Nanobody variants against a Eubacteriales histidine phosphatase family protein

The target was a histidine phosphatase family protein from Eubacteriales: MKIYFTRHGLTEYNKERRIQGLLDSPLTLEGKEKAKELGARLKDEGIEIIYSSDQKRAMDSAKIINEALKLDIIPDRRLREVSMLSHEGMTWAESVATDPDREDLIMQRPDLFNEGGIYPYRDALEDAIAFIFELIKTNYEKVLVMTHGSKLRVITTVLEGLDLKDTNKVELIKGLSLKIYDYNEGKFKLLHDDEDYDNFV

The starting nanobody, numbered sequentially along its chain, was: QLQLVETGGGLVKPGGSLRLSCVVSGFDNGGYVMAWVRQAPGKELEWVSSITWIGGETYYEDSVKGRFTISTDNAKNTLYLQMSSLKPEDTAVYYCARGVMLIGNSPYWGQGTQVTVSS

The two are predicted to dock like this:
Amino acid sequence: MKIYFTRHGLTEYNKERRIQGLLDSPLTLEGKEKAKELGARLKDEGIEIIYSSDQKRAMDSAKIINEALKLDIIPDRRLREVSMLSHEGMTWAESVATDPDREDLIMQRPDLFNEGGIYPYRDALEDAIAFIFELIKTNYEKVLVMTHGSKLRVITTVLEGLDLKDTNKVELIKGLSLKIYDYNEGKFKLLHDDEDYDNFV
Amino acid sequence: QLQLVETGGGLVKPGGSLRLSCVVSGFDNGGYVMAWVRQAPGKELEWVSSITWIGGETYYEDSVKGRFTISTDNAKNTLYLQMSSLKPEDTAVYYCARGVMLIGNSPYWGQGTQVTVSS
């Protein structure tokens, strides 16, 4: 199975450097245009189905891509972005100024980050594992997976056998960049990375 | 450094039971997925079962579901595979590994333990 992973297009909160997590903001015009470009790029790849985060920015990105592909889109809540809990809606600057130790914990030990016993990176890992196990049991040979920046880092730790604590050492792809894995007989192998990276989620 | 040591293999009659153990050292409790995989003579590696170390979520290959039970003991840093109703087709070298499935990119494999199911 070839698994084409991507991140939703640029949103208004991305432009503001504002933490989204489970919040939402609209795609920018640039985000929509890049989604059309990715659709054109993928048209002849033989992709059979689209799995998407059920968050609106992900679904909107997948729908624009699908103008070229004309496939079924399966929404899946297990592909949702990692929650940032009480700091969602803050800018990065506001979040760091409010609690720099929180930001340091997220960056160094995402596996330990919690508020009130809720561990967003652990929850994201469980969801990623469940999604991947179900995906590889299907008969699809080529699939597109639309997700989010931090979620794709967590998924990468699953596919590459890395520790959850190292999630934020994984490169953050830009919106609508591709990472392509081959799954064969219990092994995941990175086939392609656009190597188009972002500094902010 | 992460090290994995499998034990508990052996010769057993069809319908018998074995318990495999994997002692994990160099483990820090950060969100690991652990797996059992097997290789029969002249065959490719096959994923058998996985468990999330923290959440305890379990996953099984269809041919072993209901016969095999994966578990962990955090106090002993040990992964288990309880095998029952063993069949000749279960004959293989069994490996403990880190990851969801067979991790082609993971350097973390044990040496394996032989399971032979024969009359």

All structures and binding effects here are computed predictions, and experiments might show something different.

The first variant, Thr52Tyr, put a large aromatic ring in the nanobody's CDR2 loop. The starting design had no reliable placement on the target, so Thr52 had no assignable contacts. The edit was predicted to be harmful and was dropped. With Tyr52 the placement was still uncertain, leaving no structural explanation.

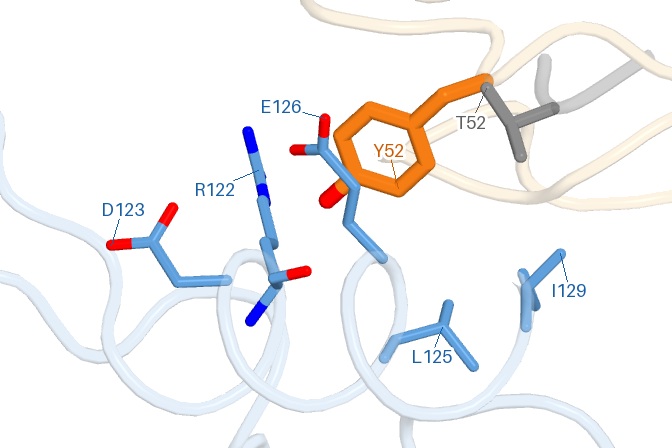
Thr52Tyr, with the old side chain in gray, the new one in orange, and target residues including Leu125, Glu126 and Ile129 in blue. Only one of the repeated predictions is pictured each time, with dashes for its possible hydrogen bonds; a bond that most other predictions lack is treated as absent in the text.

In CDR1, Asp28Tyr exchanged an acidic residue, its partners likewise unknown, for an aromatic one. This variant was predicted to bind worse than the start. It yielded no trustworthy complex to show why.

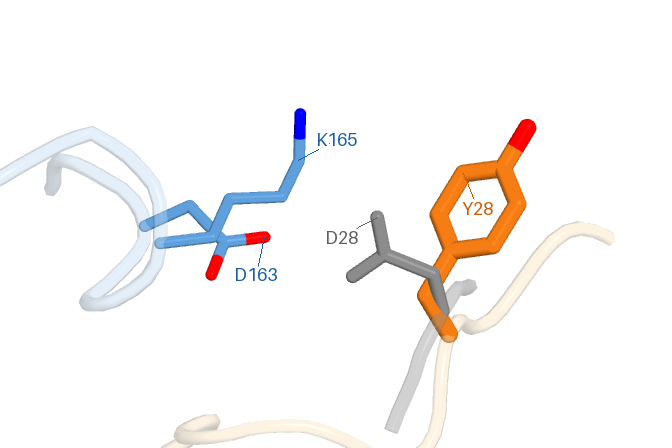
Asp28Tyr with target residues Asp163 and Lys165.

Gly31Arg added a long, positive side chain to CDR1, where the glycine had no established contacts. Binding was predicted to be worse, and the arrangement remained unresolved. Losing glycine's backbone freedom may have mattered, but no contacts supported that guess.

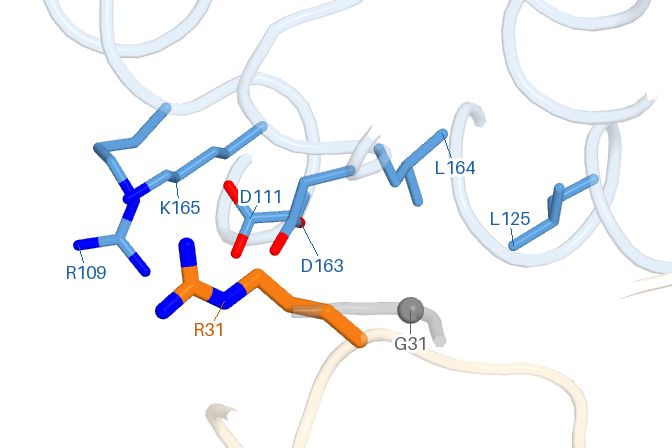
Gly31Arg with target residues including Arg109, Asp111 and Asp163.

Ile54Val trimmed one carbon from a CDR2 residue whose contacts were also undefined. The edit was predicted to be harmless but no improvement, so the start remained the parent sequence. Val54 only grazed the target's Arg122 and Glu126, suggesting a peripheral position.

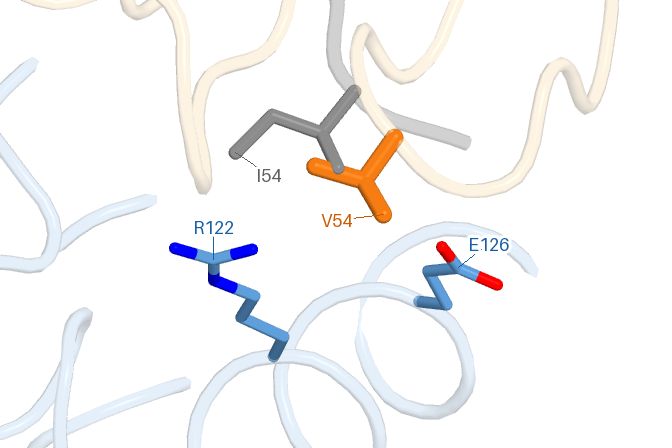
Ile54Val with target residues Arg122 and Glu126.

Asp28Ser replaced the CDR1 aspartate, still without known partners, with a small, neutral, polar residue. The variant was predicted to bind worse and was set aside. Its position on the target was too doubtful to reveal a cause.

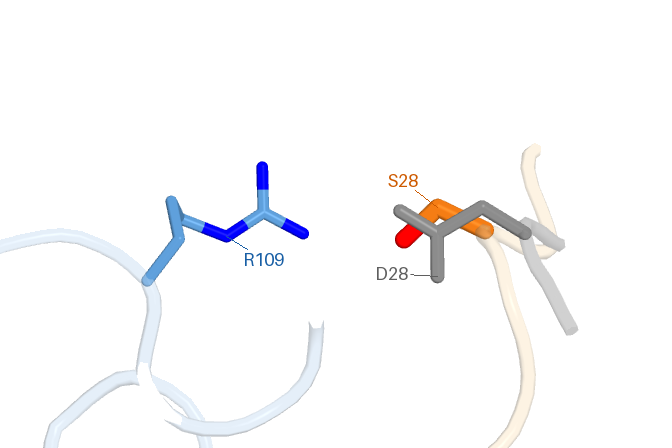
Asp28Ser with target residue Arg109, the old binder laid onto the new pose.

Glu57Asn shortened a CDR2 side chain and removed its negative charge. What Glu57 touched could not be determined. This variant was predicted to bind far better, and it became the parent sequence. The nanobody now had a well-defined placement, with Asn57 hydrogen bonding to the target's Glu126. An amide can donate a hydrogen bond to a carboxylate, whereas the original glutamate would probably have repelled it.

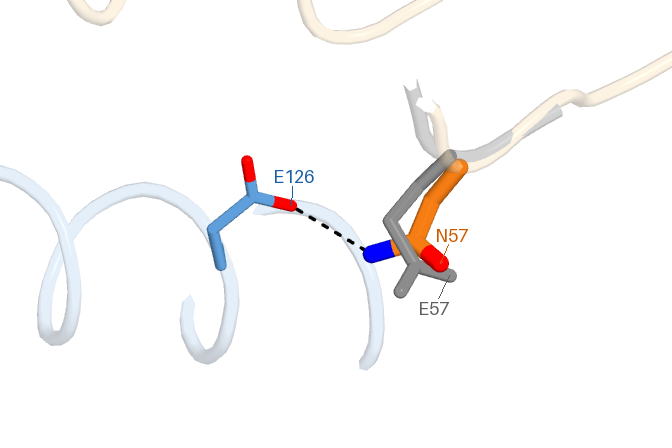
Glu57Asn with target residue Glu126.

On that new background, Asp28Arg reversed the charge of a CDR1 residue that made no consistent contact with the target. The edit was predicted to be very harmful. Arg28 found no lasting partner either, while elsewhere the binder's Lys65 came close to the target's Lys137. Repulsion between those lysines may have contributed, but contacts at the edited position did not explain the loss.

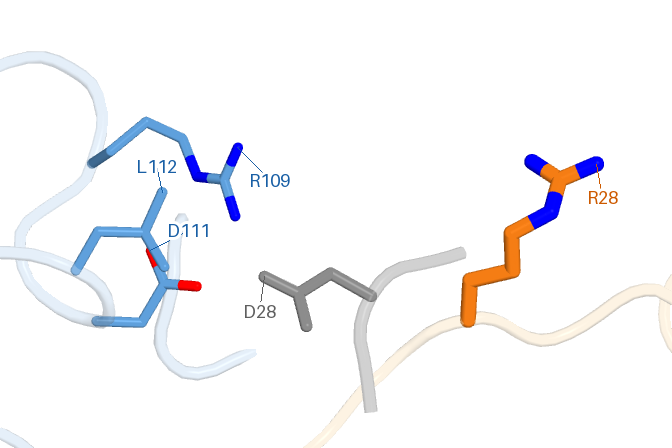
Asp28Arg with target residues Arg109, Asp111 and Leu112.

Asn57Tyr replaced the CDR2 amide that hydrogen bonded to the target's Glu126 with a phenol ring. Much worse binding was predicted, so Asn57 stayed. The variant could no longer be placed with confidence. Tyrosine can also donate a hydrogen bond, but its hydroxyl sits much farther from the backbone. Together with the glutamate result, this suggested that the position suited a short, neutral donor.

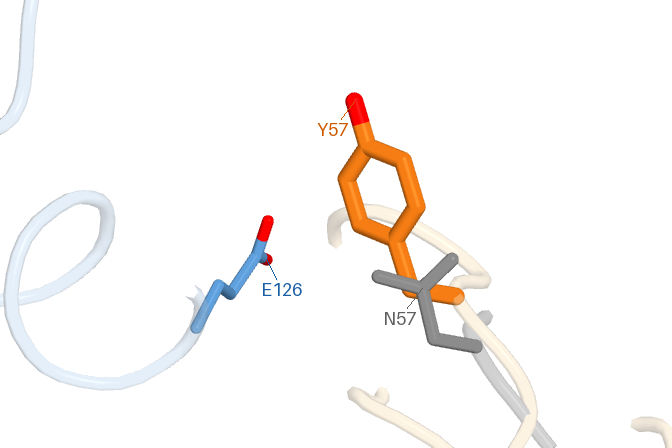
Asn57Tyr with target residue Glu126.

Gly55Phe introduced a bulky side chain at a CDR2 glycine whose backbone hydrogen bonded to the target's Glu126. The variant was predicted to bind worse than the parent sequence. Phe55 lay against the target's Arg122 and Glu126, but the backbone bond was gone. Glycine probably allowed the loop shape needed for that bond, and a hydrophobic ring against charged residues seemed a poor substitute.

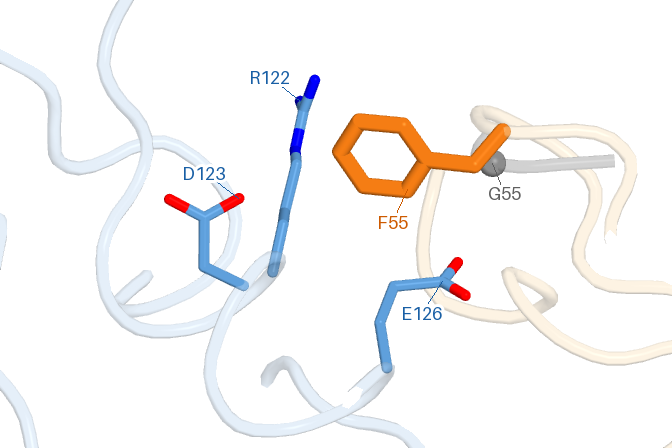
Gly55Phe with target residues Arg122, Asp123 and Glu126.

Thr52Asn swapped one small polar CDR2 residue for another. In the parent sequence, Thr52 both rested against the target's Glu126 and hydrogen bonded to it. The swap was predicted to be highly harmful, and it left no dependable model of the complex. Since tyrosine had also fared worse here, polarity alone was apparently insufficient. Threonine's compact, branched shape may have held its hydroxyl at a suitable distance.

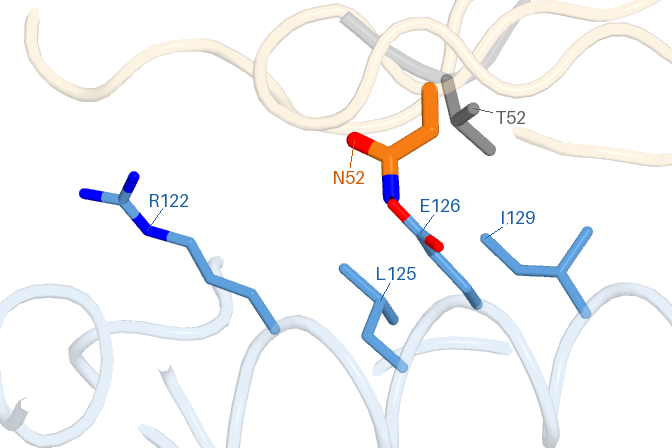
Thr52Asn with target residues Arg122, Leu125, Glu126 and Ile129.

In CDR3, Val100Phe enlarged a hydrophobic residue that had no persistent contact with the target. The result was predicted to bind far better and became the parent sequence, carrying Glu57Asn + Val100Phe. Phe100 nestled against Ile129, Phe133 and Val158 on the target's helices, and the binder's Leu102 gained a contact with the target's Lys187. The ring likely reached and buried a hydrophobic patch that valine was too short to cover.

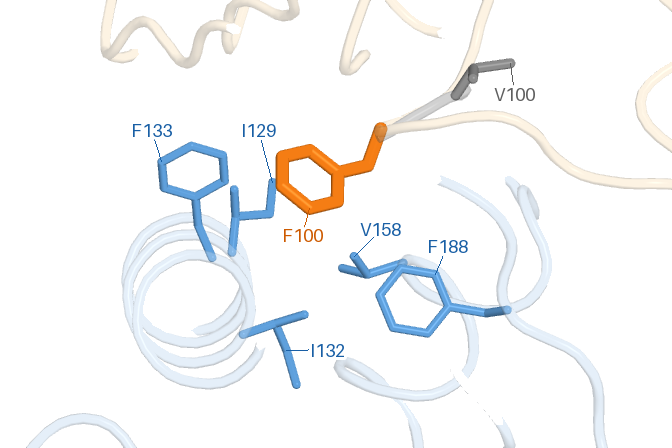
Val100Phe with target residues including Ile129, Phe133 and Val158.

Met101Ile changed the neighboring CDR3 residue, whose flexible side chain touched the target's Phe133, Ile136, Tyr183, Gly186 and Phe188. This variant was predicted to bind far worse. Of those partners, Ile101 kept only Phe188, and the binder's Ile103 lost its contact with the target's Gly161. Isoleucine is hydrophobic too, but being shorter and branched near the backbone, it probably could not follow methionine's path among the aromatic rings.

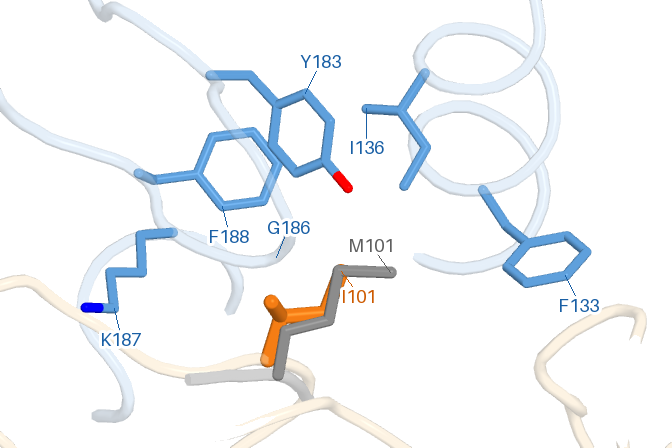
Met101Ile with target residues including Phe133, Ile136, Tyr183 and Phe188.

Arg98Asn put a short, neutral residue at the base of CDR3, where arginine formed a salt bridge with the target's Asp163. The edit was predicted to be severely harmful and was not kept. No credible placement remained from which to read new contacts. Asparagine presumably lacked both the charge and the reach to replace that bridge.

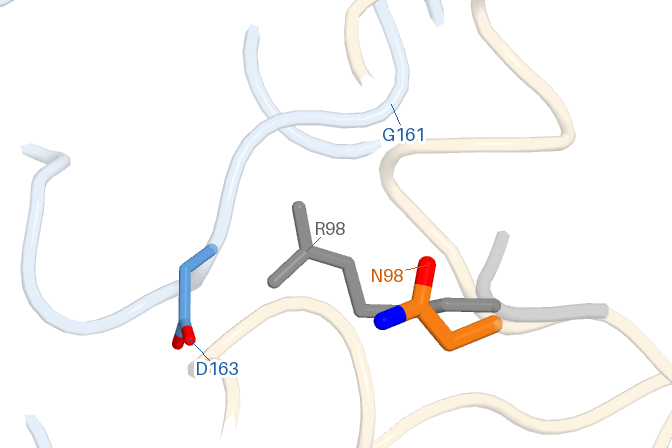
Arg98Asn with target residues Gly161 and Asp163, the variant laid onto the earlier design's pose.

Asp28Ser was then tried on the current parent sequence. Here Asp28 in CDR1 formed a salt bridge with the target's Arg109 but also sat near the target's negatively charged Asp111. Predicted binding was about the same, and Asp28 was retained. Ser28 had no stable partner, so losing an attraction and a repulsion together may have roughly cancelled out. The same edit had been predicted to be harmful in the starting design, a difference the available contacts could not explain.

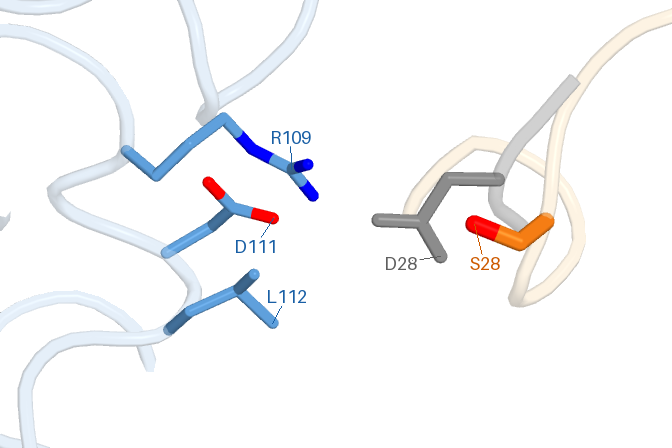
Asp28Ser with target residues Arg109, Asp111 and Leu112.

Ile54Met placed a longer, unbranched side chain in CDR2, where isoleucine just brushed the target's Arg122. It was predicted to be harmless, with no clear gain, and the parent sequence stood. Met54 made fuller contact with Arg122. As with valine, the outcome suggested that hydrophobic packing at this position counted for little.

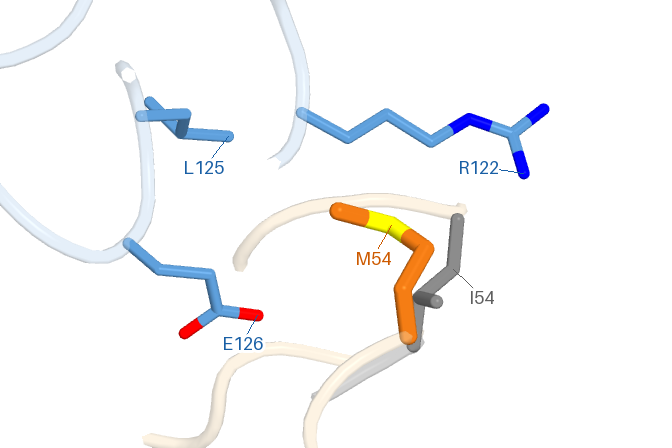
Ile54Met with target residues Arg122, Leu125 and Glu126.

The best variant overall was Glu57Asn + Val100Phe, which had a confidently modelled interface and was predicted to bind far better than the start. Its sequence was: QLQLVETGGGLVKPGGSLRLSCVVSGFDNGGYVMAWVRQAPGKELEWVSSITWIGGNTYYEDSVKGRFTISTDNAKNTLYLQMSSLKPEDTAVYYCARGFMLIGNSPYWGQGTQVTVSS

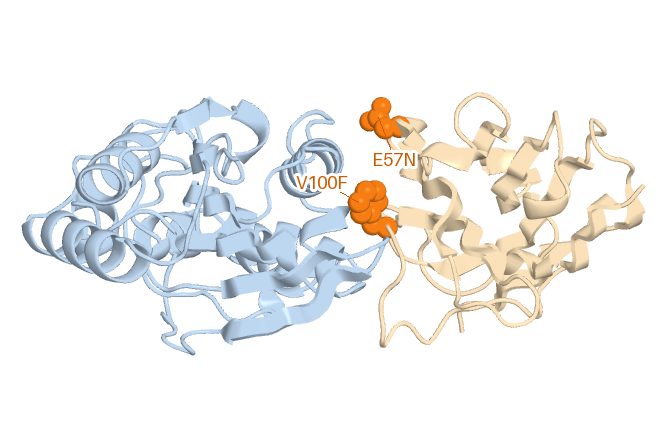
The whole final complex, with the target in pale blue, the binder in pale orange, and the binder's Asn57 and Phe100 side chains as orange spheres.

Against this target, the predictions favored compact hydrogen bond donors around the target's Glu126. The binder supplied them through Thr52, Asn57 and the backbone of Gly55. Aromatic rings at any of these positions were disfavored, as were an acid at 57 and asparagine at 52.

On the hydrophobic surface around the target's Ile129, Phe133 and Phe188, the predictions favored side chains with reach: an aromatic ring at binder position 100 and a long, flexible methionine at 101. Shorter, branched residues did much worse at both. The binder's Val33, Trp47 and Tyr59 also covered this surface, and Leu102 made a backbone hydrogen bond with the target's Gly186, though none of these was varied.

The predictions also favored a long, positive side chain at binder position 98, opposite the target's Asp163. Another salt bridge, from the binder's Asp62 to the target's Lys137, went untested. Binder position 54 accepted valine, isoleucine or methionine, while at 28 nothing improved on aspartate, and tyrosine and arginine were residues to avoid. The preferred binder kept CDR2 small and polar around Glu126, filled the hydrophobic patch from CDR3, and preserved the Arg98 salt bridge.